# A nanobody against ribulose-phosphate 3-epimerase, substitution by substitution

The starting design is a 122-residue nanobody that sits against a mostly helical patch of ribulose-phosphate 3-epimerase. All structures and binding effects here are computed rather than measured.

Target: MNKFIAPSLLAADFGNLQRDIEMINKSEADWFHIDVMDGVFVPNISFGMPVIKAIKKHAKKTLDVHLMIVDPDRFIEDFKNVGADILTVHYEACPHLHRTIQAIKAQGMKAGVSLNPHTPIAVLEDIITDLDLVLLMSVNPGFGGQSFIENTYKKVEQEQLKALIEFSSSNALIEVDGGVTDENIEKLSKVGVDAFVAGNFVFKSKNPLKTISDLKKLAIG

Starting nanobody: QVQLVESGGGSVQPGESLRLSCQASGRTIKDIYMAWYRQAPGKQRELVARIFISGHTNYGDSAWGRFTISRDNTRNTVYLQMTSLNVEDTAVYYCNGVGSASFSPGELSDYWGRGTQVTVSS

Co-folded model of the target and the binder:
Amino acid sequence: MNKFIAPSLLAADFGNLQRDIEMINKSEADWFHIDVMDGVFVPNISFGMPVIKAIKKHAKKTLDVHLMIVDPDRFIEDFKNVGADILTVHYEACPHLHRTIQAIKAQGMKAGVSLNPHTPIAVLEDIITDLDLVLLMSVNPGFGGQSFIENTYKKVEQEQLKALIEFSSSNALIEVDGGVTDENIEKLSKVGVDAFVAGNFVFKSKNPLKTISDLKKLAIG
Amino acid sequence: QVQLVESGGGSVQPGESLRLSCQASGRTIKDIYMAWYRQAPGKQRELVARIFISGHTNYGDSAWGRFTISRDNTRNTVYLQMTSLNVEDTAVYYCNGVGSASFSPGELSDYWGRGTQVTVSS
């Protein structure tokens, strides 16, 4: 029963990115979580290929790349080439989702799908056997943070995402992004979440290495 | 204690129809994934039909186009309507349910009935 801690480099110090990458390398974290935003699918722009290539140069752990972009099919091979190990696309950005998932897997990456908060897990019923990861979004903690934590529990507990995965004989992991802290990670783990994305909680802490270690212990139980 | 009890099996001639029922007790089926499987003599158990919590359905290759899974949440029952039966449909039919455990939402419960025999012979 593996539990994965994935610090989000979106919260890192971009003026000292190598230092933050090397800190994560030394930590008990399992993945680097990388959020790519295009300003069209979401109203913000983060970073793309040149930055990810620089991350890959120094990172010694899995690159967990989350694409918040329109028409991600355009870039699947490019993301493989800059070092993505897991590539997650949004259901809402992929009108030909099965083809997109197969293209990701054909490049040798693990394939993930993210759902916007109001998209029910039922949309995954015919594709779940092809997925390695289902990413459940939380957004800005200051806006709807309570409701997005509620949506995570809705999808996992009420809609029973873990039961869907088992019922379908799928190997998909459940990942949660946003709002993860030492106050909620243990409950999230108990309800069936496998991977935990943490940003500011890690990078704004006094001792990020200890914070990551504490999160890992709480997630494992 | 959750139980799944199948009924409606029996012997029929090729071309006839049967309706199987799976009565659940100890838990409501509206919140669990339900399926029918079958196992013919000397063969592995195979999927016949699924019904998801959403009400969406899908079917195994041998059942597609001839069988229909449905459920009635008020009777706590899942059905398998089988039409155009042939000799290859002879098997024990099992009802299956998967959902979160009652007291541990992160743990799963996998329920199986004892099965009902369907025999198709001329």

Residues are numbered sequentially along each chain, without an antibody numbering scheme.

The target's helix presents a nonpolar face, A163, L164 and F167, which the nanobody covers with Y33, A35, R50, F52, V98 and L108. On one side, CDR2 meets the target's acidic E125 and D126. On the other, CDR1 and CDR3 hydrogen-bond to its Q160. Each step alters the running best, initially this design, and is compared with it.

## CDR1 and the helix face

Step 1 changes Y to I at position 33 and F to R at position 52. Y33 covers the target's A163, L164 and F167 and hydrogen-bonds to its E159 backbone, while F52 rests against E125, L164 and F167. The pair is predicted to make the nanobody bind much worse. No reliable pose emerges, perhaps because two rings are gone and a charge now faces nonpolar surface.

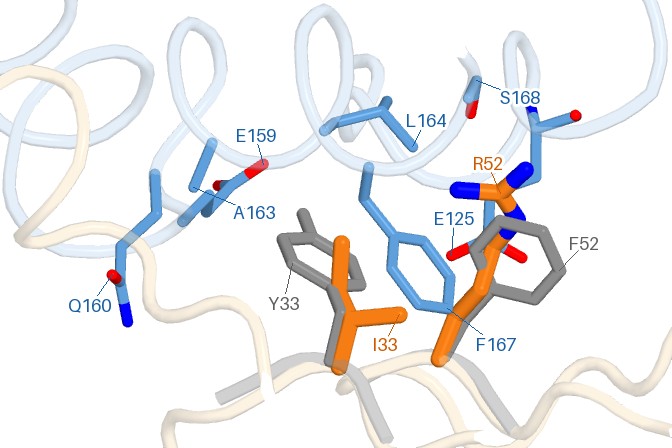
Y33I and F52R overlaid on the earlier pose near the target's E125, L164 and F167, with old side chains gray, new ones orange and target residues blue. These views use one predicted model apiece and draw its polar contacts as dashes; only those that persist from model to model count as bonds in the text.

Step 2 changes Y to F at position 33 and V to A at position 98. In CDR3, V98 shares the target's A163 and F167 with Y33 and also touches E166. The modelled interaction suffers badly, and the placement becomes uncertain. Both substitutions look mild, but losing the hydroxyl, shrinking the valine or both may loosen the fit.

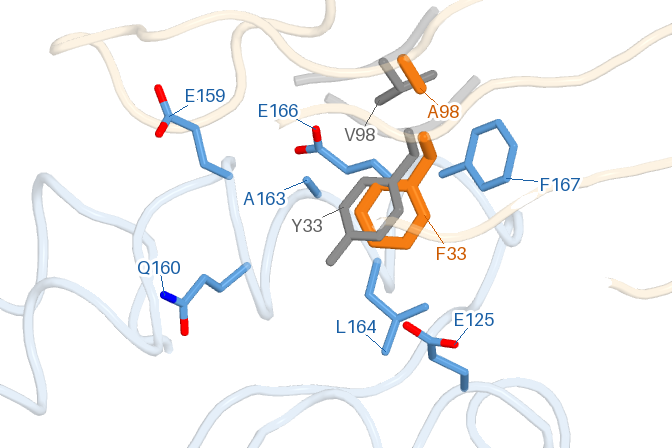
Y33F and V98A beside the target's A163, L164, E166 and F167.

Step 3 changes Y to K at position 33, on the helix face, and P to Y at position 105, where CDR3 leans on the target's E157. Predicted engagement falls far below the running best, with no dependable pose. Lysine is plausibly a poor cover for nonpolar residues, though replacing proline could also reshape CDR3.

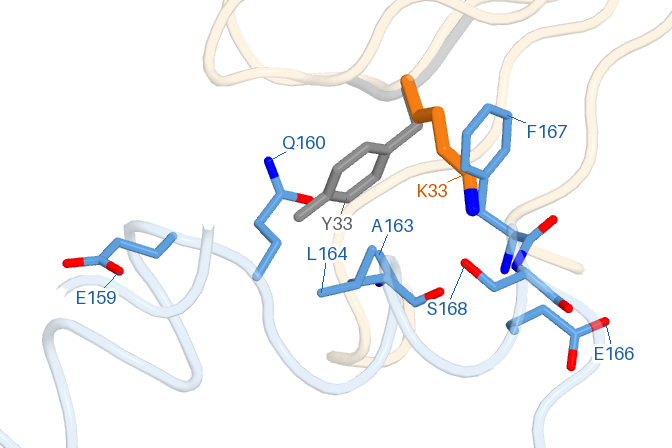
Y33K overlaid on the earlier pose near the target's E159, A163, L164 and F167.

Step 4 changes Y to I at position 33, M to Y at 34 and I to W at 51. Y33 lies against the target's F167, which M34 and I51 only graze. Scoring suggests much poorer binding, and the model cannot settle on a placement. Positions 34 and 51 usually point into a nanobody's core, so large rings there may strain the fold, on top of the loss of Y33.

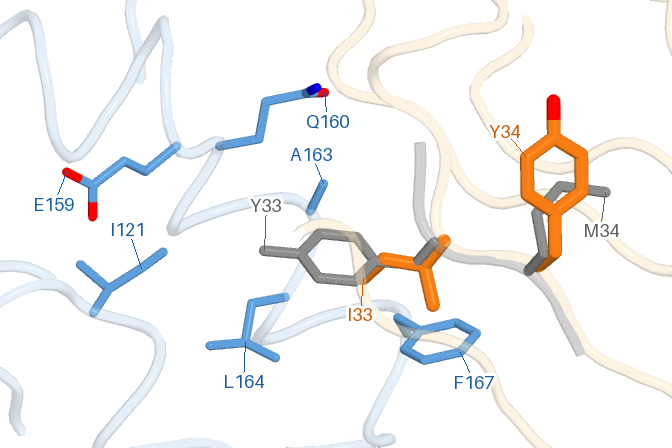
Y33I and M34Y overlaid on the earlier pose near the target's A163, L164 and F167.

Step 5 changes Y to W at position 33 and F to V at position 52, the two rings that share the target's L164 and F167. This is expected to make binding much worse. The pose is again unreliable, so a larger ring at one site apparently cannot make up for a smaller side chain at the other.

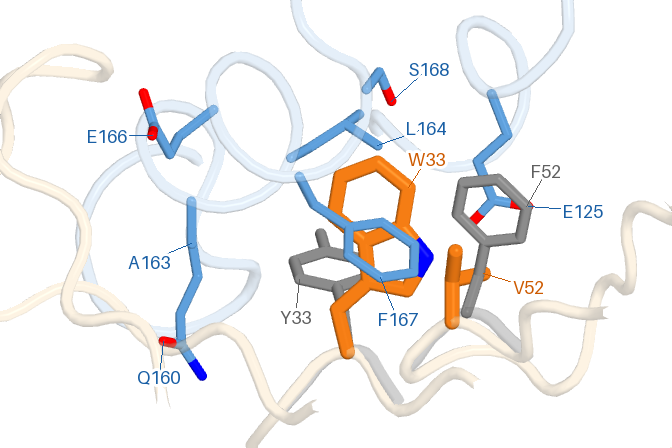
Y33W and F52V overlaid on the earlier pose near the target's E125, L164 and F167.

## The polar rim and CDR2

Step 6 changes D to A at position 31 and S to I at position 54. The backbone of D31 bonds to the target's Q160, and S54 hydrogen-bonds to E125. The predicted interaction suffers heavily, leaving no trustworthy pose. Alanine keeps the backbone groups, whereas isoleucine has no hydroxyl for E125, so position 54 is the likelier, though unproven, cause.

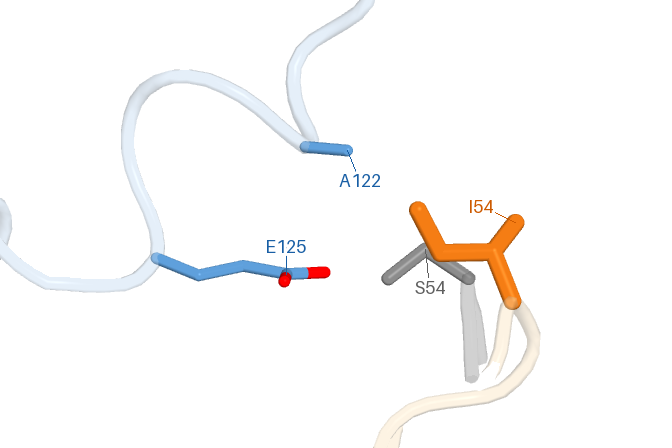
S54I overlaid on the earlier pose beside the target's A122 and E125.

Step 7 changes D to F at position 31, N to D at 58 and P to L at 105. The old residues contact the target's Q160, D126 and E157, respectively. Modelled engagement is greatly reduced, and the position of the nanobody is unresolved. Turning N58, a hydrogen-bond partner of D126, into another acid could cause repulsion, but the other substitutions may matter too.

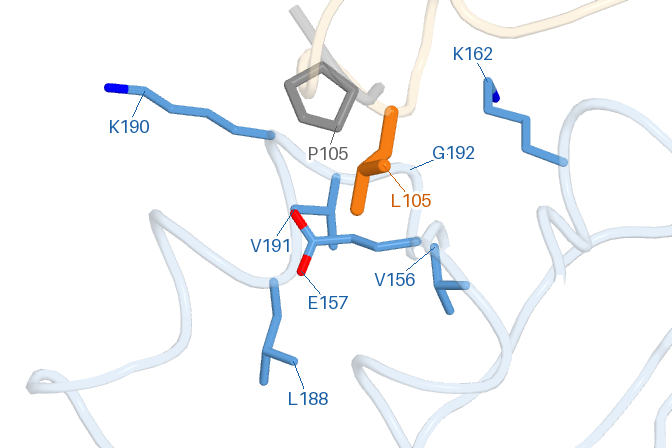
P105L overlaid on the earlier pose near the target's E157, K162 and K190.

Step 8 changes I to L at position 53, S to T at 54 and H to Y at 56. I53 just brushes the target's Q160, S54 bonds to E125, and H56 touches both E125 and D126, hydrogen-bonding to the latter. Scoring suggests better binding, and this becomes the running best.

The backbones of L53 and T54 now both bond to E125. T54 also keeps the side-chain bond and nestles against A122 and E125, while Y56 lies across E125 and D126. The nanobody's R50 gains a bond to the F167 backbone and contact with S168, and S100 sits closer against Q160. Cradling the E125 carboxylate seems to outweigh the losses: the bonds from positions 56 and 58 to D126, Y33's bond to E159 and V98's contact with E166. No single substitution can take the credit.

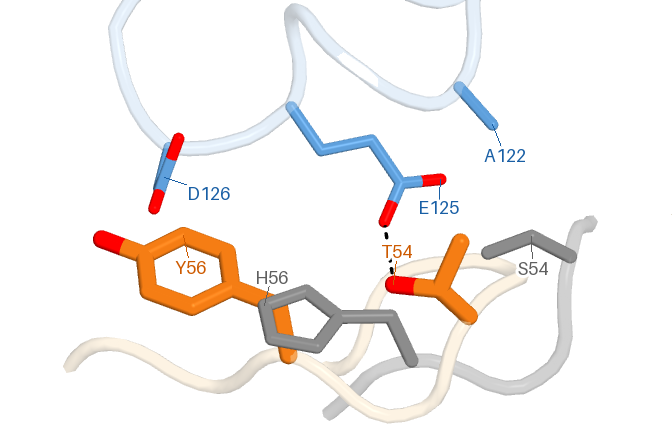
H56Y and S54T beside the target's A122, E125 and D126.

## CDR3 and the residues around F167

Step 9 changes G to R at position 99 and A to S at position 101. G99 only skims the target's Q160 and A163, and A101 has no stable contact. The pair is predicted to make the nanobody bind better, and both are carried forward. R99 and S101 touch no more than their predecessors, so contacts do not explain the gain.

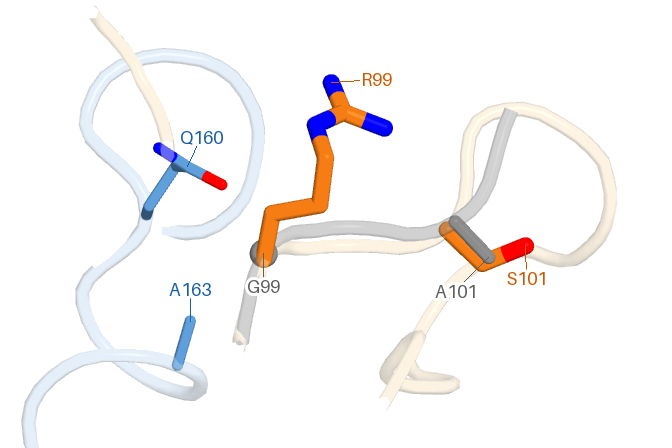
G99R and A101S near the target's Q160 and A163.

Step 10 changes F to Y at position 52 and D to N at position 110. F52 rests against the target's E125, L164 and F167. D110, close to E166 in the starting design, by now has no lasting contact. The modelled interaction benefits, and the variant becomes the running best.

Y52 keeps the ring's contacts and adds a hydrogen bond to the target's S168, while R50 gains one to the S168 backbone. Tyrosine plausibly suits a spot where nonpolar surface ends in a serine. N110 still makes no steady contact, though removing a negative charge near an acidic surface might help too.

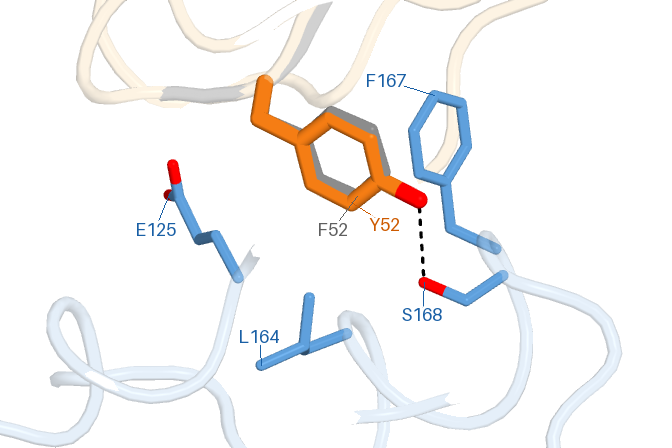
F52Y among the target's E125, L164, F167 and S168.

Step 11 changes A to M at position 35 and S to Q at position 100. A35 touches the target's F167, and S100 lies against Q160, bonding to it through the backbone. Predicted engagement drops far below the running best.

M35 and Q100 keep those contacts, and Q100 adds bonds to the backbones of V156 and A163. The nanobody's Y33 and R50 gain bonds to E125 and S169, but Y56 loses contact with E125, and V98 with A163. The longer side chains may push the interface out of register, a cost that extra hydrogen bonds do not repay.

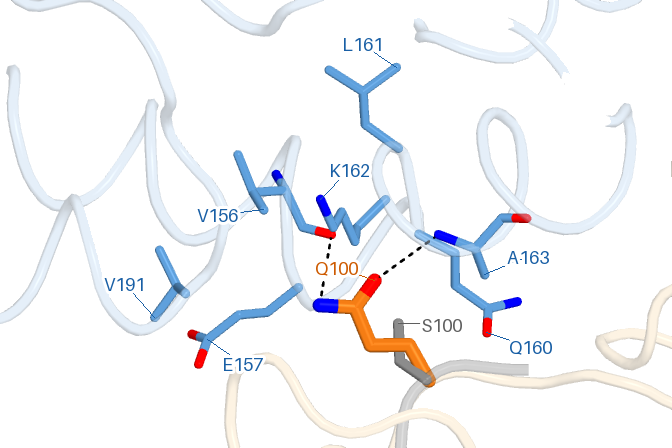
S100Q beside the target's V156, Q160 and A163.

## The two flanks of the helix

Step 12 changes Y to H at position 52, P to D at 105 and L to E at 108. Y52 covers the target's L164 and F167 and bonds to S168, P105 now rests against K190, and L108 touches K162, A163 and E166. Scoring suggests far poorer binding, with no credible pose. Each substitution sacrifices nonpolar surface, and E108 may also be repelled by E166.

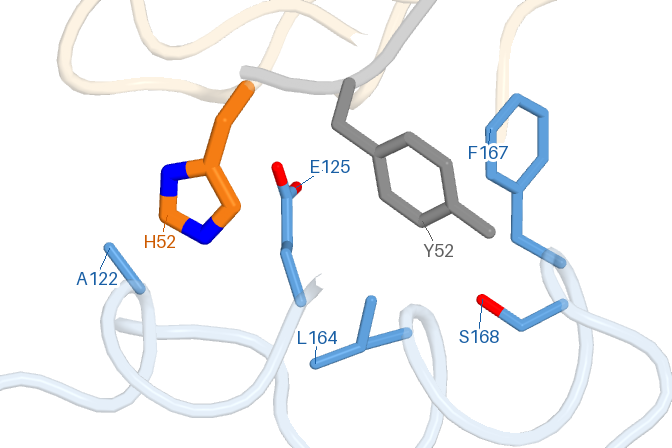
Y52H near the target's E125, L164, F167 and S168.

Step 13 changes Y to H at position 56 and P to Q at position 105. Y56 spans the target's E125 and D126, and P105 meets K190. The pair is predicted to make binding much worse.

H56 regains its bond to D126 but leaves E125, the backbone bonds from L53 and T54 to E125 disappear, and Q105 hardly reaches K190. Together with step 8, this hints that tyrosine helps hold CDR2 around E125, although losing the proline may contribute.

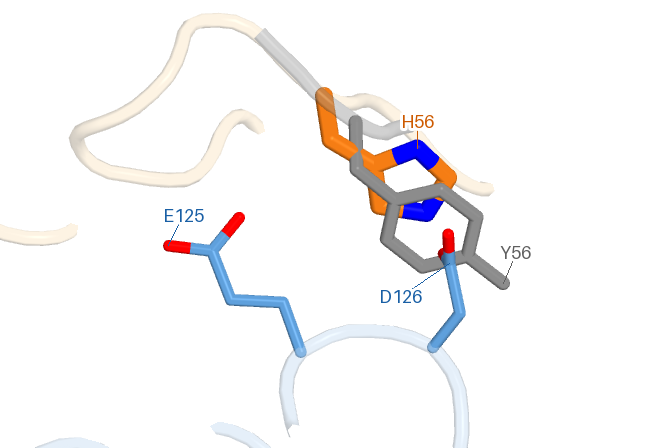
Y56H beside the target's E125 and D126.

Step 14 changes R to S at position 99 and L to N at position 108. R99 lightly touches the target's Q160 and A163, while L108 lies along K162, A163 and E166. The computed interaction suffers severely, and no pose is convincing. Asparagine probably covers this stretch less well than leucine, and any indirect benefit of R99 is also lost.

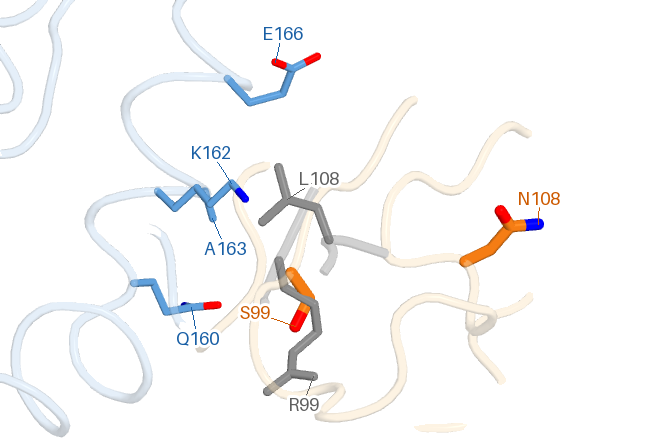
L108N and R99S overlaid on the earlier pose near the target's Q160, K162, A163 and E166.

Step 15 changes Y to D at position 33 and G to S at position 106. Y33 still covers the target's A163, L164 and F167, and the G106 backbone bonds to K162. Modelled engagement is sharply reduced, without a dependable placement. Aspartate would bury a charge against the helix, and serine may disturb a turn that needs glycine.

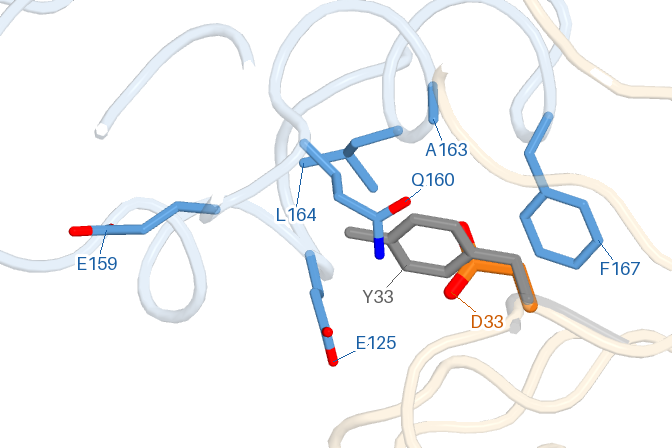
Y33D overlaid on the earlier pose near the target's A163, L164 and F167.

Step 16 changes Y to E at position 52, G to V at 106 and L to G at 108. Y52 reaches from the target's E125 to S168, and G106 and L108 both meet K162. Scoring suggests much poorer binding, and the pose is uncertain. An acid beside E125, a stiffer loop and the missing leucine could each be responsible.

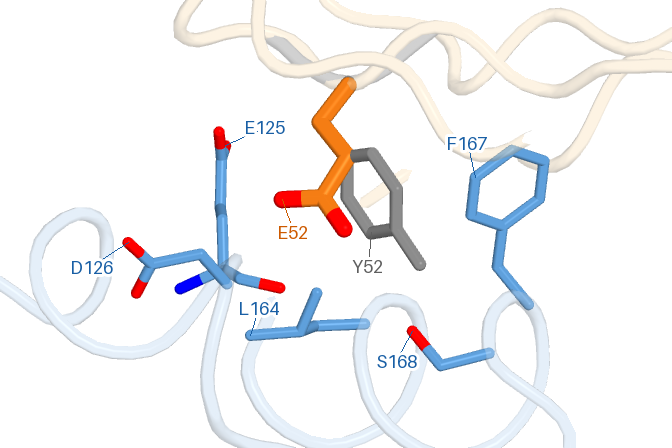
Y52E overlaid on the earlier pose near the target's E125, L164, F167 and S168.

Step 17 changes Y to F at position 33 and A to F at position 35, both in contact with the target's F167. The nanobody is expected to bind far worse, and has no reliable pose. As with methionine in step 11, position 35 may lack room, though F33 also appeared in the unsuccessful step 2.

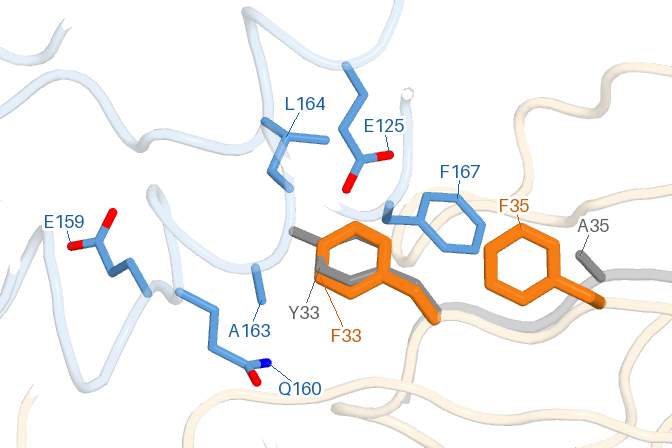
Y33F and A35F near the target's A163, L164 and F167.

## What this target wants

The best design comes from step 10 and carries Y52, L53, T54, Y56, R99, S101 and N110. It is predicted to bind far better than the start, with a confidently modelled interface.

Final nanobody: QVQLVESGGGSVQPGESLRLSCQASGRTIKDIYMAWYRQAPGKQRELVARIYLTGYTNYGDSAWGRFTISRDNTRNTVYLQMTSLNVEDTAVYYCNGVRSSSFSPGELSNYWGRGTQVTVSS

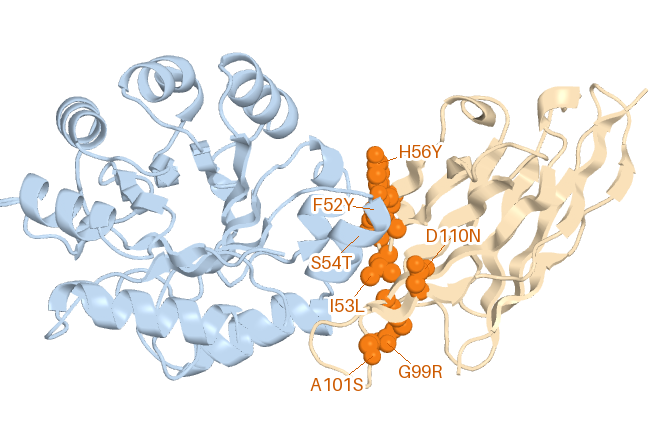
The final complex, with the target pale blue, the nanobody pale orange and the changed side chains as orange spheres.

The predictions favor nonpolar cover for the target's A163, L164 and F167, supplied by the nanobody's Y33, a small A35, V98 and L108. Every variant replacing Y33 fares far worse, although each also carries another substitution. At position 52 they favor tyrosine, which combines that cover with a bond to the target's S168, supported by the nanobody's R50.

At the acidic edge, they favor a CDR2 that wraps the target's E125, using the backbones at 53 and 54, a small hydroxyl-bearing side chain at 54 and tyrosine at 56. In CDR3, they favor keeping a compact S100 by the target's Q160, P105 by K190 and G106 by K162. R99, S101 and N110 accompany gains without a clear contact role.

The predictions disfavor charged replacements on the nonpolar face, new acids near the target's E125, D126 or E166, and extra bulk at nanobody positions 35 and 100. Because the substitutions came in groups, these are tendencies, and the clearest is to preserve the central fit while refining its edges.